A protein surface that mixes oily side chains with polar groups poses two problems at once: a partner must cover the hydrophobic atoms and replace the hydrogen bonds to water that it takes away. The site considered here, on a bacterial phosphohydrolase, presented such a mixture along a helix and its neighboring loops. The binder was a helical miniprotein of 71 residues. All structures and effects were computed, not measured, with each outcome resting on a model's assessment of the interface.

Target sequence: MNTGYIKVSYVIMDKFNMQFRENLVSEMKKTFGKDQRRINHALSVLKYAEEILEGEKADRLTVTAAAILHDIGIQEAERKHNSSAPRFQELEGPPIAREILQRLGFDEKLVEHVCRIVGSHHSAKDIDDPEFRIVWDADLLVNVPDEHANLKGDEMKSFISKVFRTDSGRRIANEAFLE

Starting binder: QEEDEEEEEEEEEARKMMRKMLRFILNLLKRMRKDKKSGKKSDSEDSEEQRENFRQYLQFYLLFLVFMRLQ

Here is the predicted structure of the unmutated complex.
Amino acid sequence: MNTGYIKVSYVIMDKFNMQFRENLVSEMKKTFGKDQRRINHALSVLKYAEEILEGEKADRLTVTAAAILHDIGIQEAERKHNSSAPRFQELEGPPIAREILQRLGFDEKLVEHVCRIVGSHHSAKDIDDPEFRIVWDADLLVNVPDEHANLKGDEMKSFISKVFRTDSGRRIANEAFLE
Amino acid sequence: QEEDEEEEEEEEEARKMMRKMLRFILNLLKRMRKDKKSGKKSDSEDSEEQRENFRQYLQFYLLFLVFMRLQ
């Protein structure tokens, strides 16, 4: 009897969270425009971040927003600096993410947190909270096939152990890359 | 007793989400009022999207309130 009421409450909360997700994806797509590769990358990172969230204690809205928006500065970096190097992406991403999040109604604490993750997503400098760790691992999961395809067996196992920052991320990486 | 503790935790999570929903809705309303005062008009695609988002979030919040009261 009581589980029926709780289940309905979870369905409504899930729909609310799905609306945030859809709005964030829509804003990301508007920013990237015709750049389907960047759109697909962001969606792949989001999918892994959501999988990692199932096994980690972290704020779902923060992770969702950060995963979708982590590369949001890459086009502006290329435009302003003729380079998409990590330093320029980390410089240009946060102002774009802030405007999107503020327009969507996110509170300033969440906006500042997401901006810190976006501004550190390559360097990992001065940040190591659970939400950052999830986005870090999700991005790695997407990038390993292209950037670390040469690692095999024990080398890949060692890499996963050293570089991934969540237990769930390591589990997923082991399943995906050591079979 | 363990069953009671689990239900209490789930109710607290639902109340936390409800407060988050309300804060979100109020932030959107505040942004919409600010845009209206600054002369940004309602016929842009961004303004129409913002109004639709507000309606959707408000609808979810009201549905949530109704379900919580029916318990």

In the starting design, which served as the first lead, the binder's first helix placed Phe24 against target Phe20 and the stretch from Leu104 to Phe106. Its second helix laid Tyr57, Phe60, Phe64 and Phe67 along the target helix that carries Ile12, Phe16 and Gln19. Every swap below was made in the binder.

The first design combined Phe24→Val and Tyr57→Val, and the prediction was weaker binding. Binder Tyr57 had covered target Phe16, Gln19 and Phe20 while hydrogen-bonding to Asn23. With both rings gone, the binder could not be placed reliably. Valine probably lacked the reach to replace one or both.

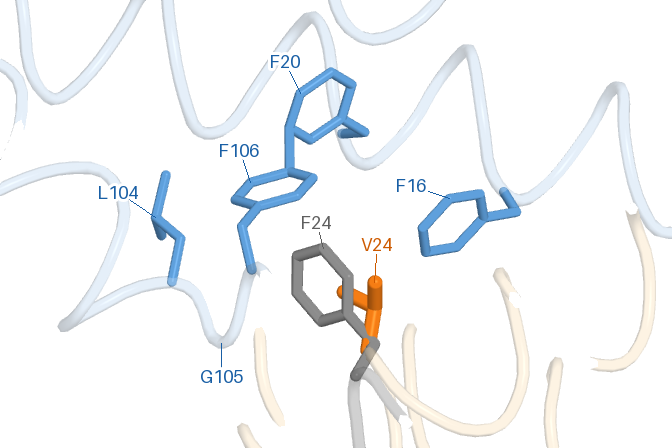
Phe24→Val near target Phe16, Phe20 and Phe106, with the old side chain gray, the new one orange and target residues blue. These views use one predicted model apiece and draw its polar contacts as dashes; a bond that most other predictions lack is treated as absent in the text.

Ala14→Ile with Tyr57→Ile moved predicted binding essentially nowhere. Binder Ile14 reached target Ile6, Tyr10 and Met13, while Ile57 lay against target Lys15, Phe16 and Gln19 without the old hydrogen bond. The binder shifted and lost contacts with target Gly105 and Asp107, so new packing may have offset losses elsewhere. Neither swap was kept.

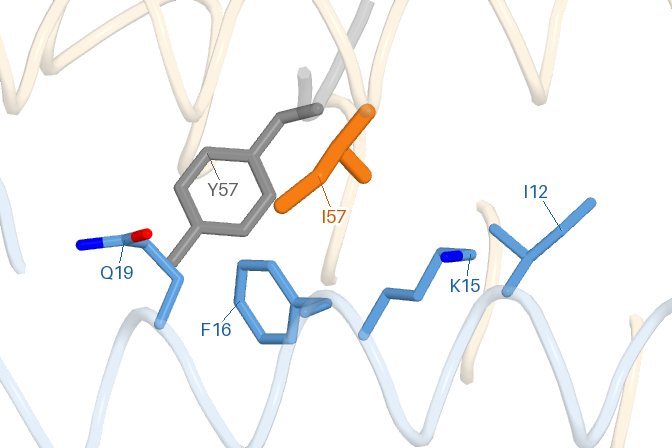
Tyr57→Ile near target Lys15, Phe16 and Gln19, with the old binder laid onto the new pose.

For Asn27→Met with Phe60→Ala, the computed result was a loss of binding relative to the current lead. Binder Asn27 had hydrogen-bonded to the backbone of target Gly105, and Phe60 had covered target Lys15, Phe16 and Gln19. No dependable pose emerged, and either the missing amide or the missing ring could have been responsible.

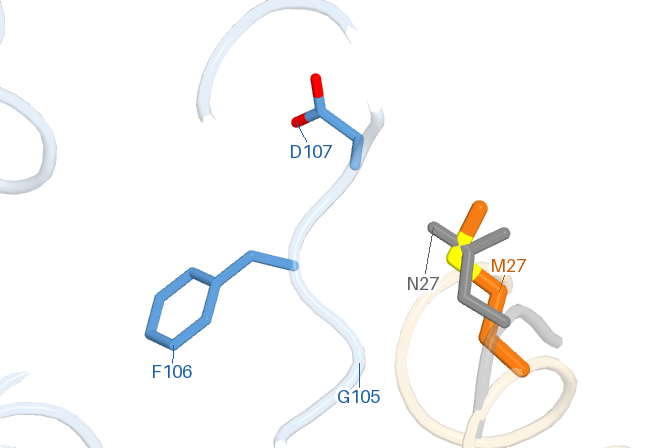
Asn27→Met beside target Gly105, Phe106 and Asp107.

The pairing of Leu28→Tyr and Asn53→Gln was a loser for predicted binding. Binder Leu28 had rested on target Leu104 and Gly105, and Asn53 had hydrogen-bonded to target Asn23. Both replacements were larger and may have fitted poorly, but the modelled complex was too uncertain to show how.

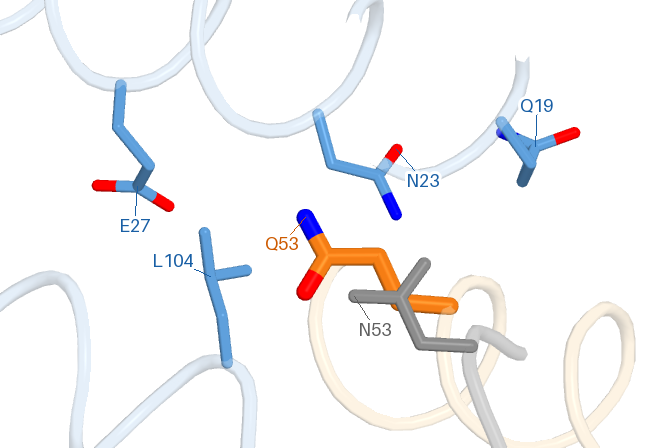
Asn53→Gln near target Gln19, Asn23, Glu27 and Leu104.

Computationally, the binder carrying Glu8→Leu and Glu52→Lys bound comparably to the current lead. Neither position made steady contact with the target before or after, which probably explains why removing one charge and reversing another mattered so little. The lead stayed as it was.

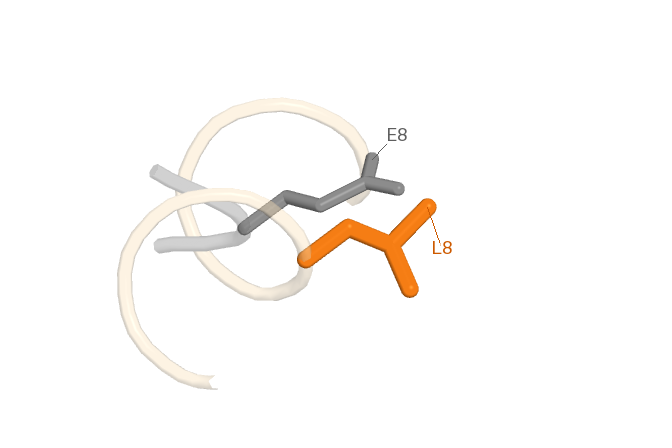
Glu8→Leu, with no target residue close enough to be drawn.

Glu10→Lys with Glu49→Asp was expected to leave binding unchanged. Binder Lys10 leaned on target Ile6. Like the glutamate before it, binder Asp49 formed a salt bridge with target Lys30 while lying near the like charge of Glu27, preserving both attraction and repulsion. The pair was not retained.

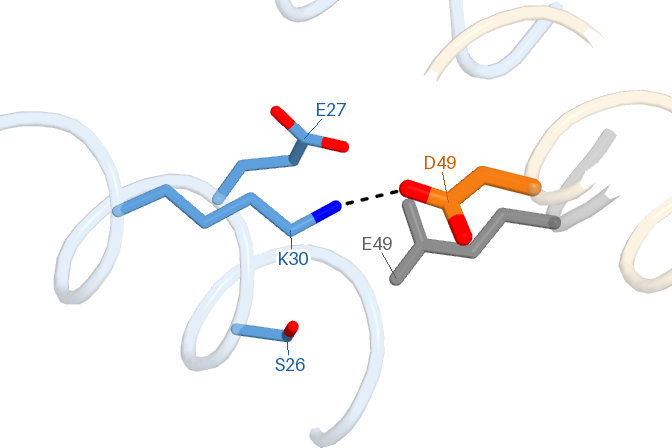
Glu49→Asp near target Ser26, Glu27 and Lys30.

Asp46→Glu with Tyr57→Glu pushed predicted binding downward. The binder had no well-defined placement. Since its Asp46 had only grazed target Lys30, the likelier cause lay at position 57, where a carboxylate, costly to strip of water, replaced a ring that had covered target Phe16 and Phe20.

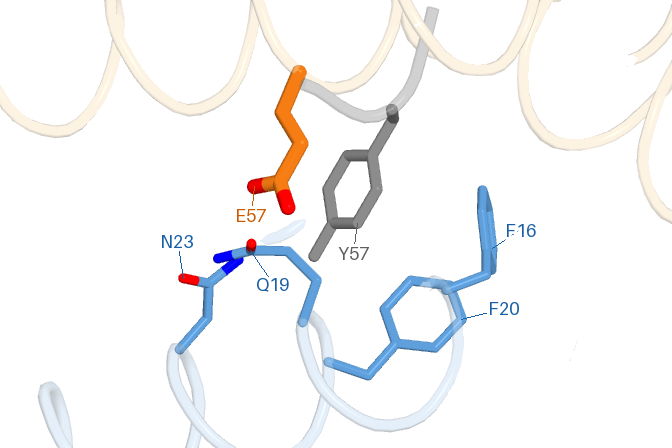
Tyr57→Glu near target Phe16, Gln19, Phe20 and Asn23, with the variant laid onto the earlier pose.

When Glu7→Gln and Gln71→Phe were examined together, modelled binding was on a par with the current lead. Binder Gln7 merely brushed the target's first two residues. Binder Phe71 kept the contact with target Tyr5 but gave up a hydrogen bond to Ser9. Neither swap was carried forward.

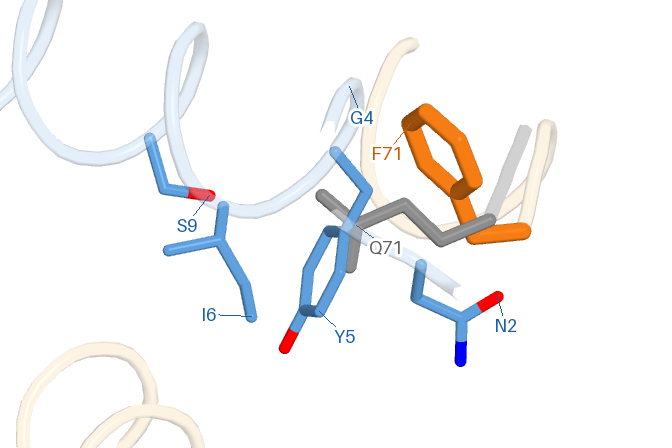
Gln71→Phe near target Tyr5, Ile6 and Ser9.

Arg23→His with Leu28→Gln came out on the losing side for predicted binding. Binder Arg23 had formed a salt bridge with target Asp107, and Leu28 had offered a nonpolar surface to target Leu104. A shorter, mostly neutral histidine and a polar glutamine could each have cost an interaction, though there was no trustworthy pose to inspect.

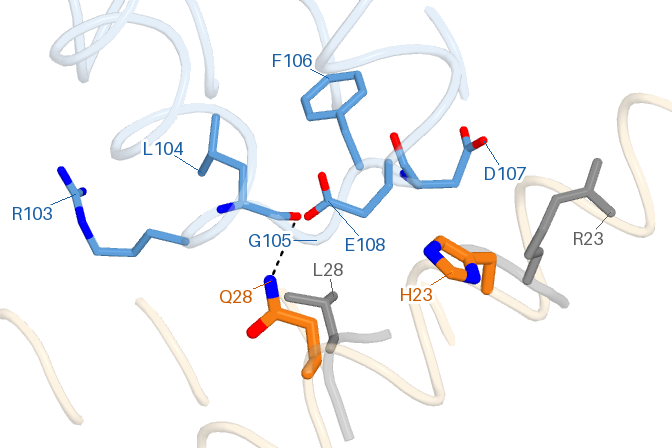
Leu28→Gln and Arg23→His along the target stretch from Arg103 to Glu108.

In the model, the design with Glu7→Lys and Leu28→Ile bound about as well as the current lead. Binder Lys7 found no steady partner, while Ile28 held on to target Leu104, though not Gly105. An aliphatic side chain of similar size thus seemed sufficient at position 28. The starting design remained the lead.

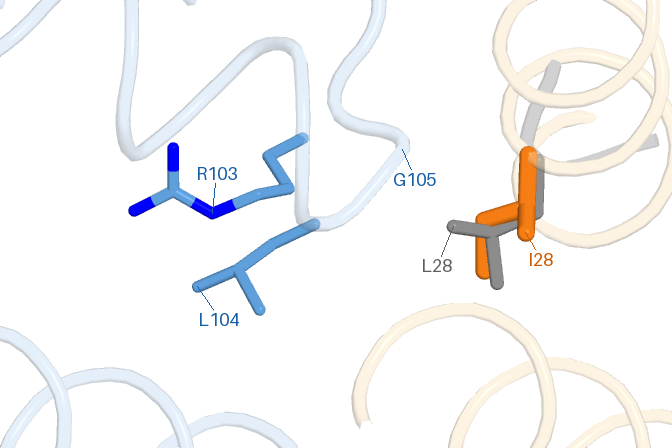
Leu28→Ile beside target Arg103, Leu104 and Gly105.

The prediction for Arg23→Ile with Gln50→Leu was unchanged binding. The binder lost its salt bridge to target Asp107 and a hydrogen bond to the backbone of Arg103, while its Glu10 gained a hydrogen bond to target Tyr10. The lost polar links were apparently dispensable or easily offset. This design was set aside.

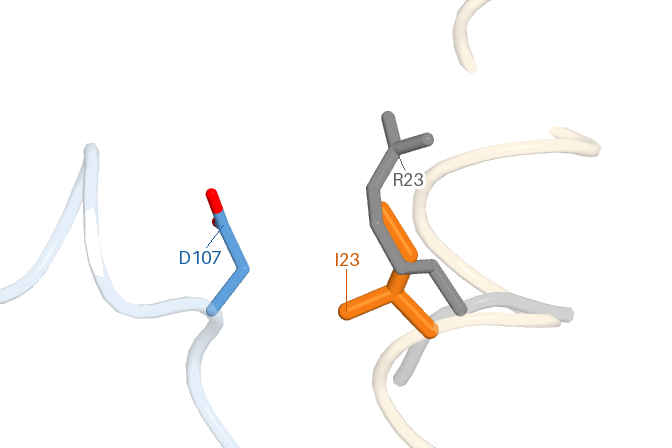
Arg23→Ile beside target Asp107.

Lys20→Gln with Phe64→Met pushed predicted binding upward, and this design became the current lead. Binder position 20 surrendered its salt bridge to target Asp59, and Met64 touched target Ser9 and Ile12 but not Met13, as the ring had. Elsewhere, binder Phe24 reached target Leu61, although that had also happened in neutral designs. Flexible methionine may have let the helices settle better, but the contacts did not clearly explain the gain or assign it to either swap.

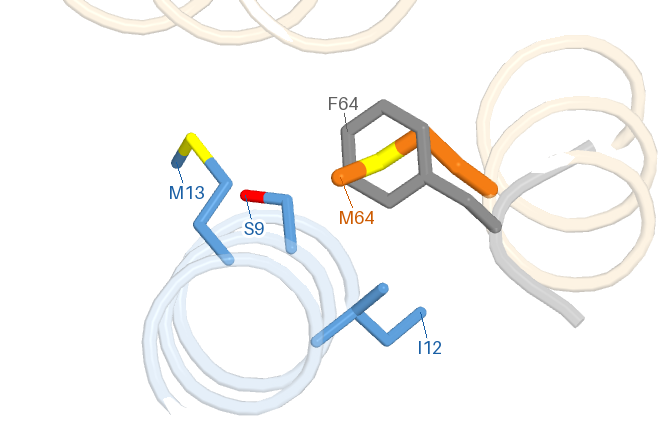
Phe64→Met near target Ser9, Ile12 and Met13.

For Glu3→Gln with Asn27→Leu, computed binding fell below that of the new lead. Binder position 3 had no steady contact in either form. Leu27 could not hydrogen-bond through its side chain to target Gly105 and met Leu104 instead. The pose shifted, and binder Phe24 lost target Leu61, Gly105 and Phe106, suggesting that the asparagine had helped hold the first helix in register.

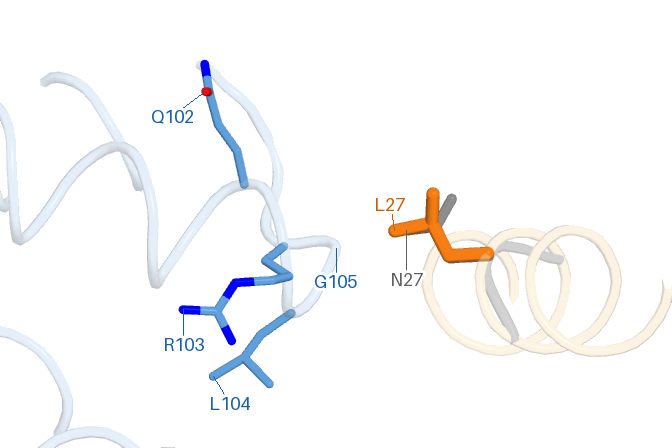
Asn27→Leu near target Leu104 and Gly105, with the old binder laid onto the new pose.

Ala14→Ser with Phe24→Lys counted as a loser for modelled binding. Binder Ser14 gained a hydrogen bond to target Ser9. Lys24 still lay against target Phe16 and Phe20 but missed Leu61, Gly105 and Phe106. A slender, charged chain was probably a poor substitute for a ring in this hydrophobic patch.

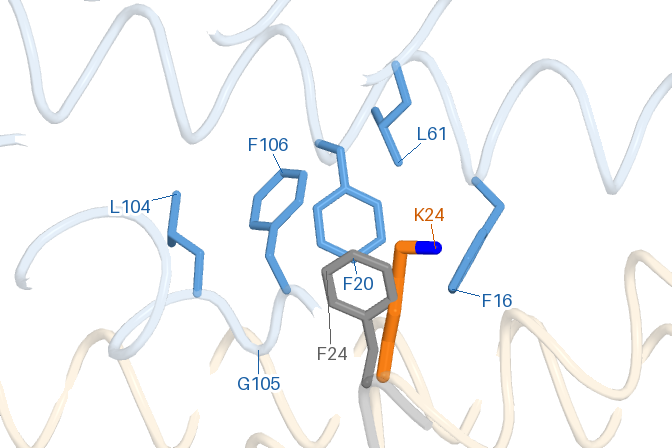
Phe24→Lys among target Phe16, Phe20, Leu61 and Phe106.

Computationally, the binder carrying Arg23→Ile and Phe67→Trp bound far more favorably than the current lead, and it took over that role. Binder Ile23 rested against target Asp107, which the arginine had by then only grazed. Trp67 kept target Val8 and Ser9 but let go of Gly4 and Tyr5, while binder Glu10 gained a salt bridge to target Lys7 and a hydrogen bond to Ser9. Ile23 had earlier belonged to a neutral pair, which hints that the broad indole mattered, but the background differed and neither swap was tested alone.

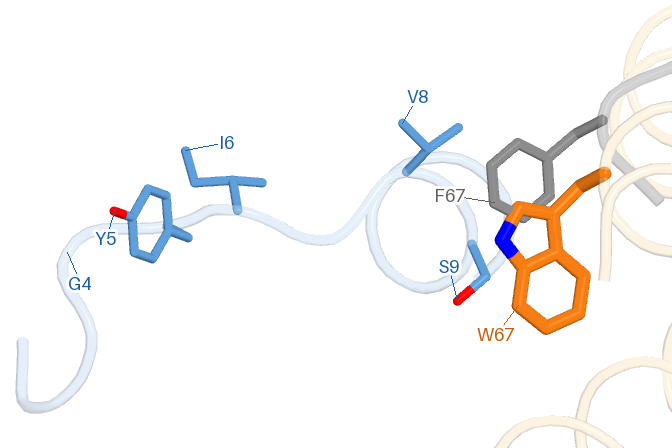
Phe67→Trp near target Tyr5, Val8 and Ser9.

Phe24→Tyr with Asn53→Leu was predicted to weaken binding greatly. Binder Tyr24 hydrogen-bonded to target Asp107 but lost Phe16 and Leu104. Leu53 traded hydrogen bonds with target Gln19 and Asn23 for contact with Leu104. Binder Gln20 and Tyr57 also parted from target Phe16, so the new interactions may have come at the price of uncovering that ring.

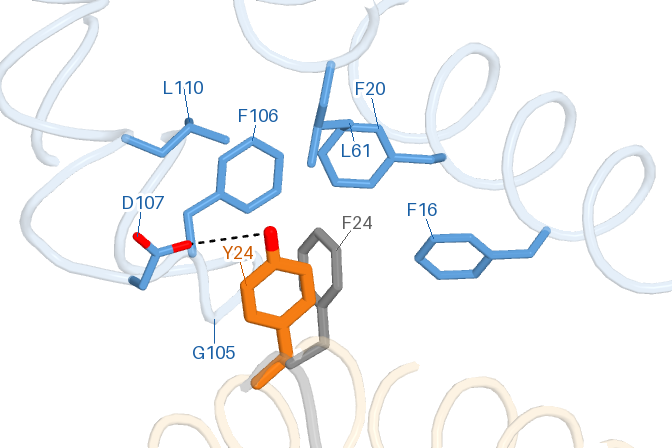
Phe24→Tyr near target Phe16, Leu61, Phe106 and Asp107.

Glu13→Asp with Glu45→Ala basically left predicted binding where it was. Binder Asp13 stayed against target Met13 and added a hydrogen bond to Tyr10, perhaps worth little in competition with water. Binder position 45 had no steady partner either way. The current lead was retained.

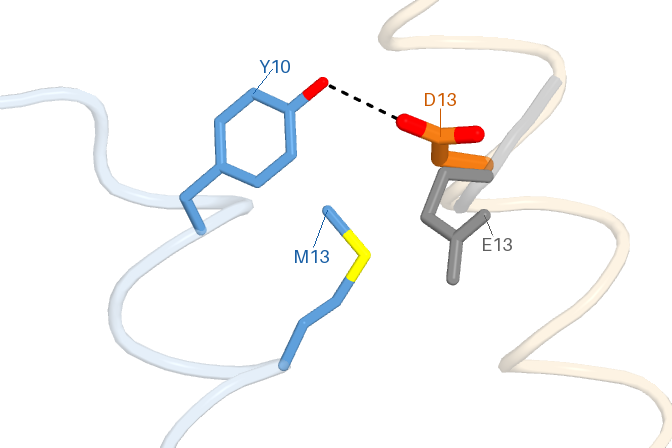
Glu13→Asp beside target Tyr10 and Met13.

For Asn53→Gln with Tyr57→His, the result was a large loss of computed binding relative to the current lead. Both original binder residues had hydrogen-bonded to target Asn23, and the variant could not be positioned with confidence. Glutamine and histidine can also form hydrogen bonds, so reach, geometry or the tyrosine's cover of target Phe16 probably mattered more than polarity alone.

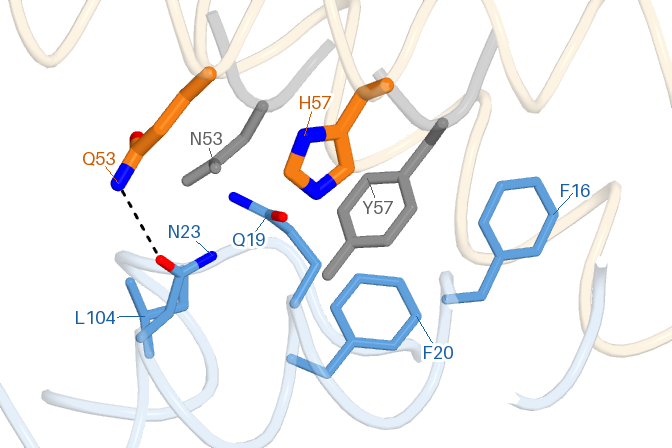
Tyr57→His and Asn53→Gln near target Phe16, Gln19 and Asn23.

The best design overall carried Lys20→Gln, Arg23→Ile, Phe64→Met and Phe67→Trp. Its interface was modelled with confidence, and its predicted binding was far better than that of the start.

Final binder: QEEDEEEEEEEEEARKMMRQMLIFILNLLKRMRKDKKSGKKSDSEDSEEQRENFRQYLQFYLLMLVWMRLQ

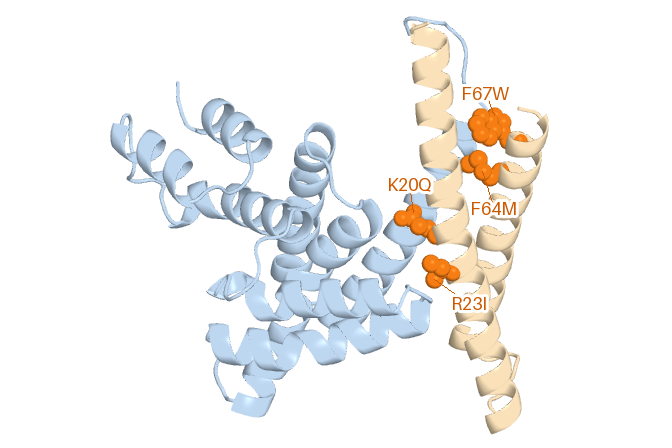
The whole final complex, with the target pale blue, the binder pale orange and side chains that differ from the start as orange spheres.

Against this target, the predictions favored a hydrophobic center flanked by well-placed hydrogen bonds. Binder position 24 was best served by phenylalanine, spanning target Phe16, Leu61 and Leu104 to Phe106, with leucine or isoleucine nearby at binder position 28. Binder Tyr57 and Phe60 covered target Phe16 and Gln19, and isoleucine at 57 was tolerated in a design with a second swap and a shifted pose. Short amides were favored at binder positions 27 and 53, the first meeting the target backbone at Gly105 and the second target Gln19 and Asn23.

The predicted gains came from around this center, with methionine at 64 and tryptophan at 67 along the target helix, accompanied by uncharged Gln20 and Ile23 on the binder's first helix. Changing charges away from the interface achieved little. Because swaps came in pairs, each preference remains an inference, but the predictions argued against shrinking the central rings to valine or alanine, placing charge at 24 or 57, adding a hydroxyl at 24, and replacing either asparagine with a longer or nonpolar side chain.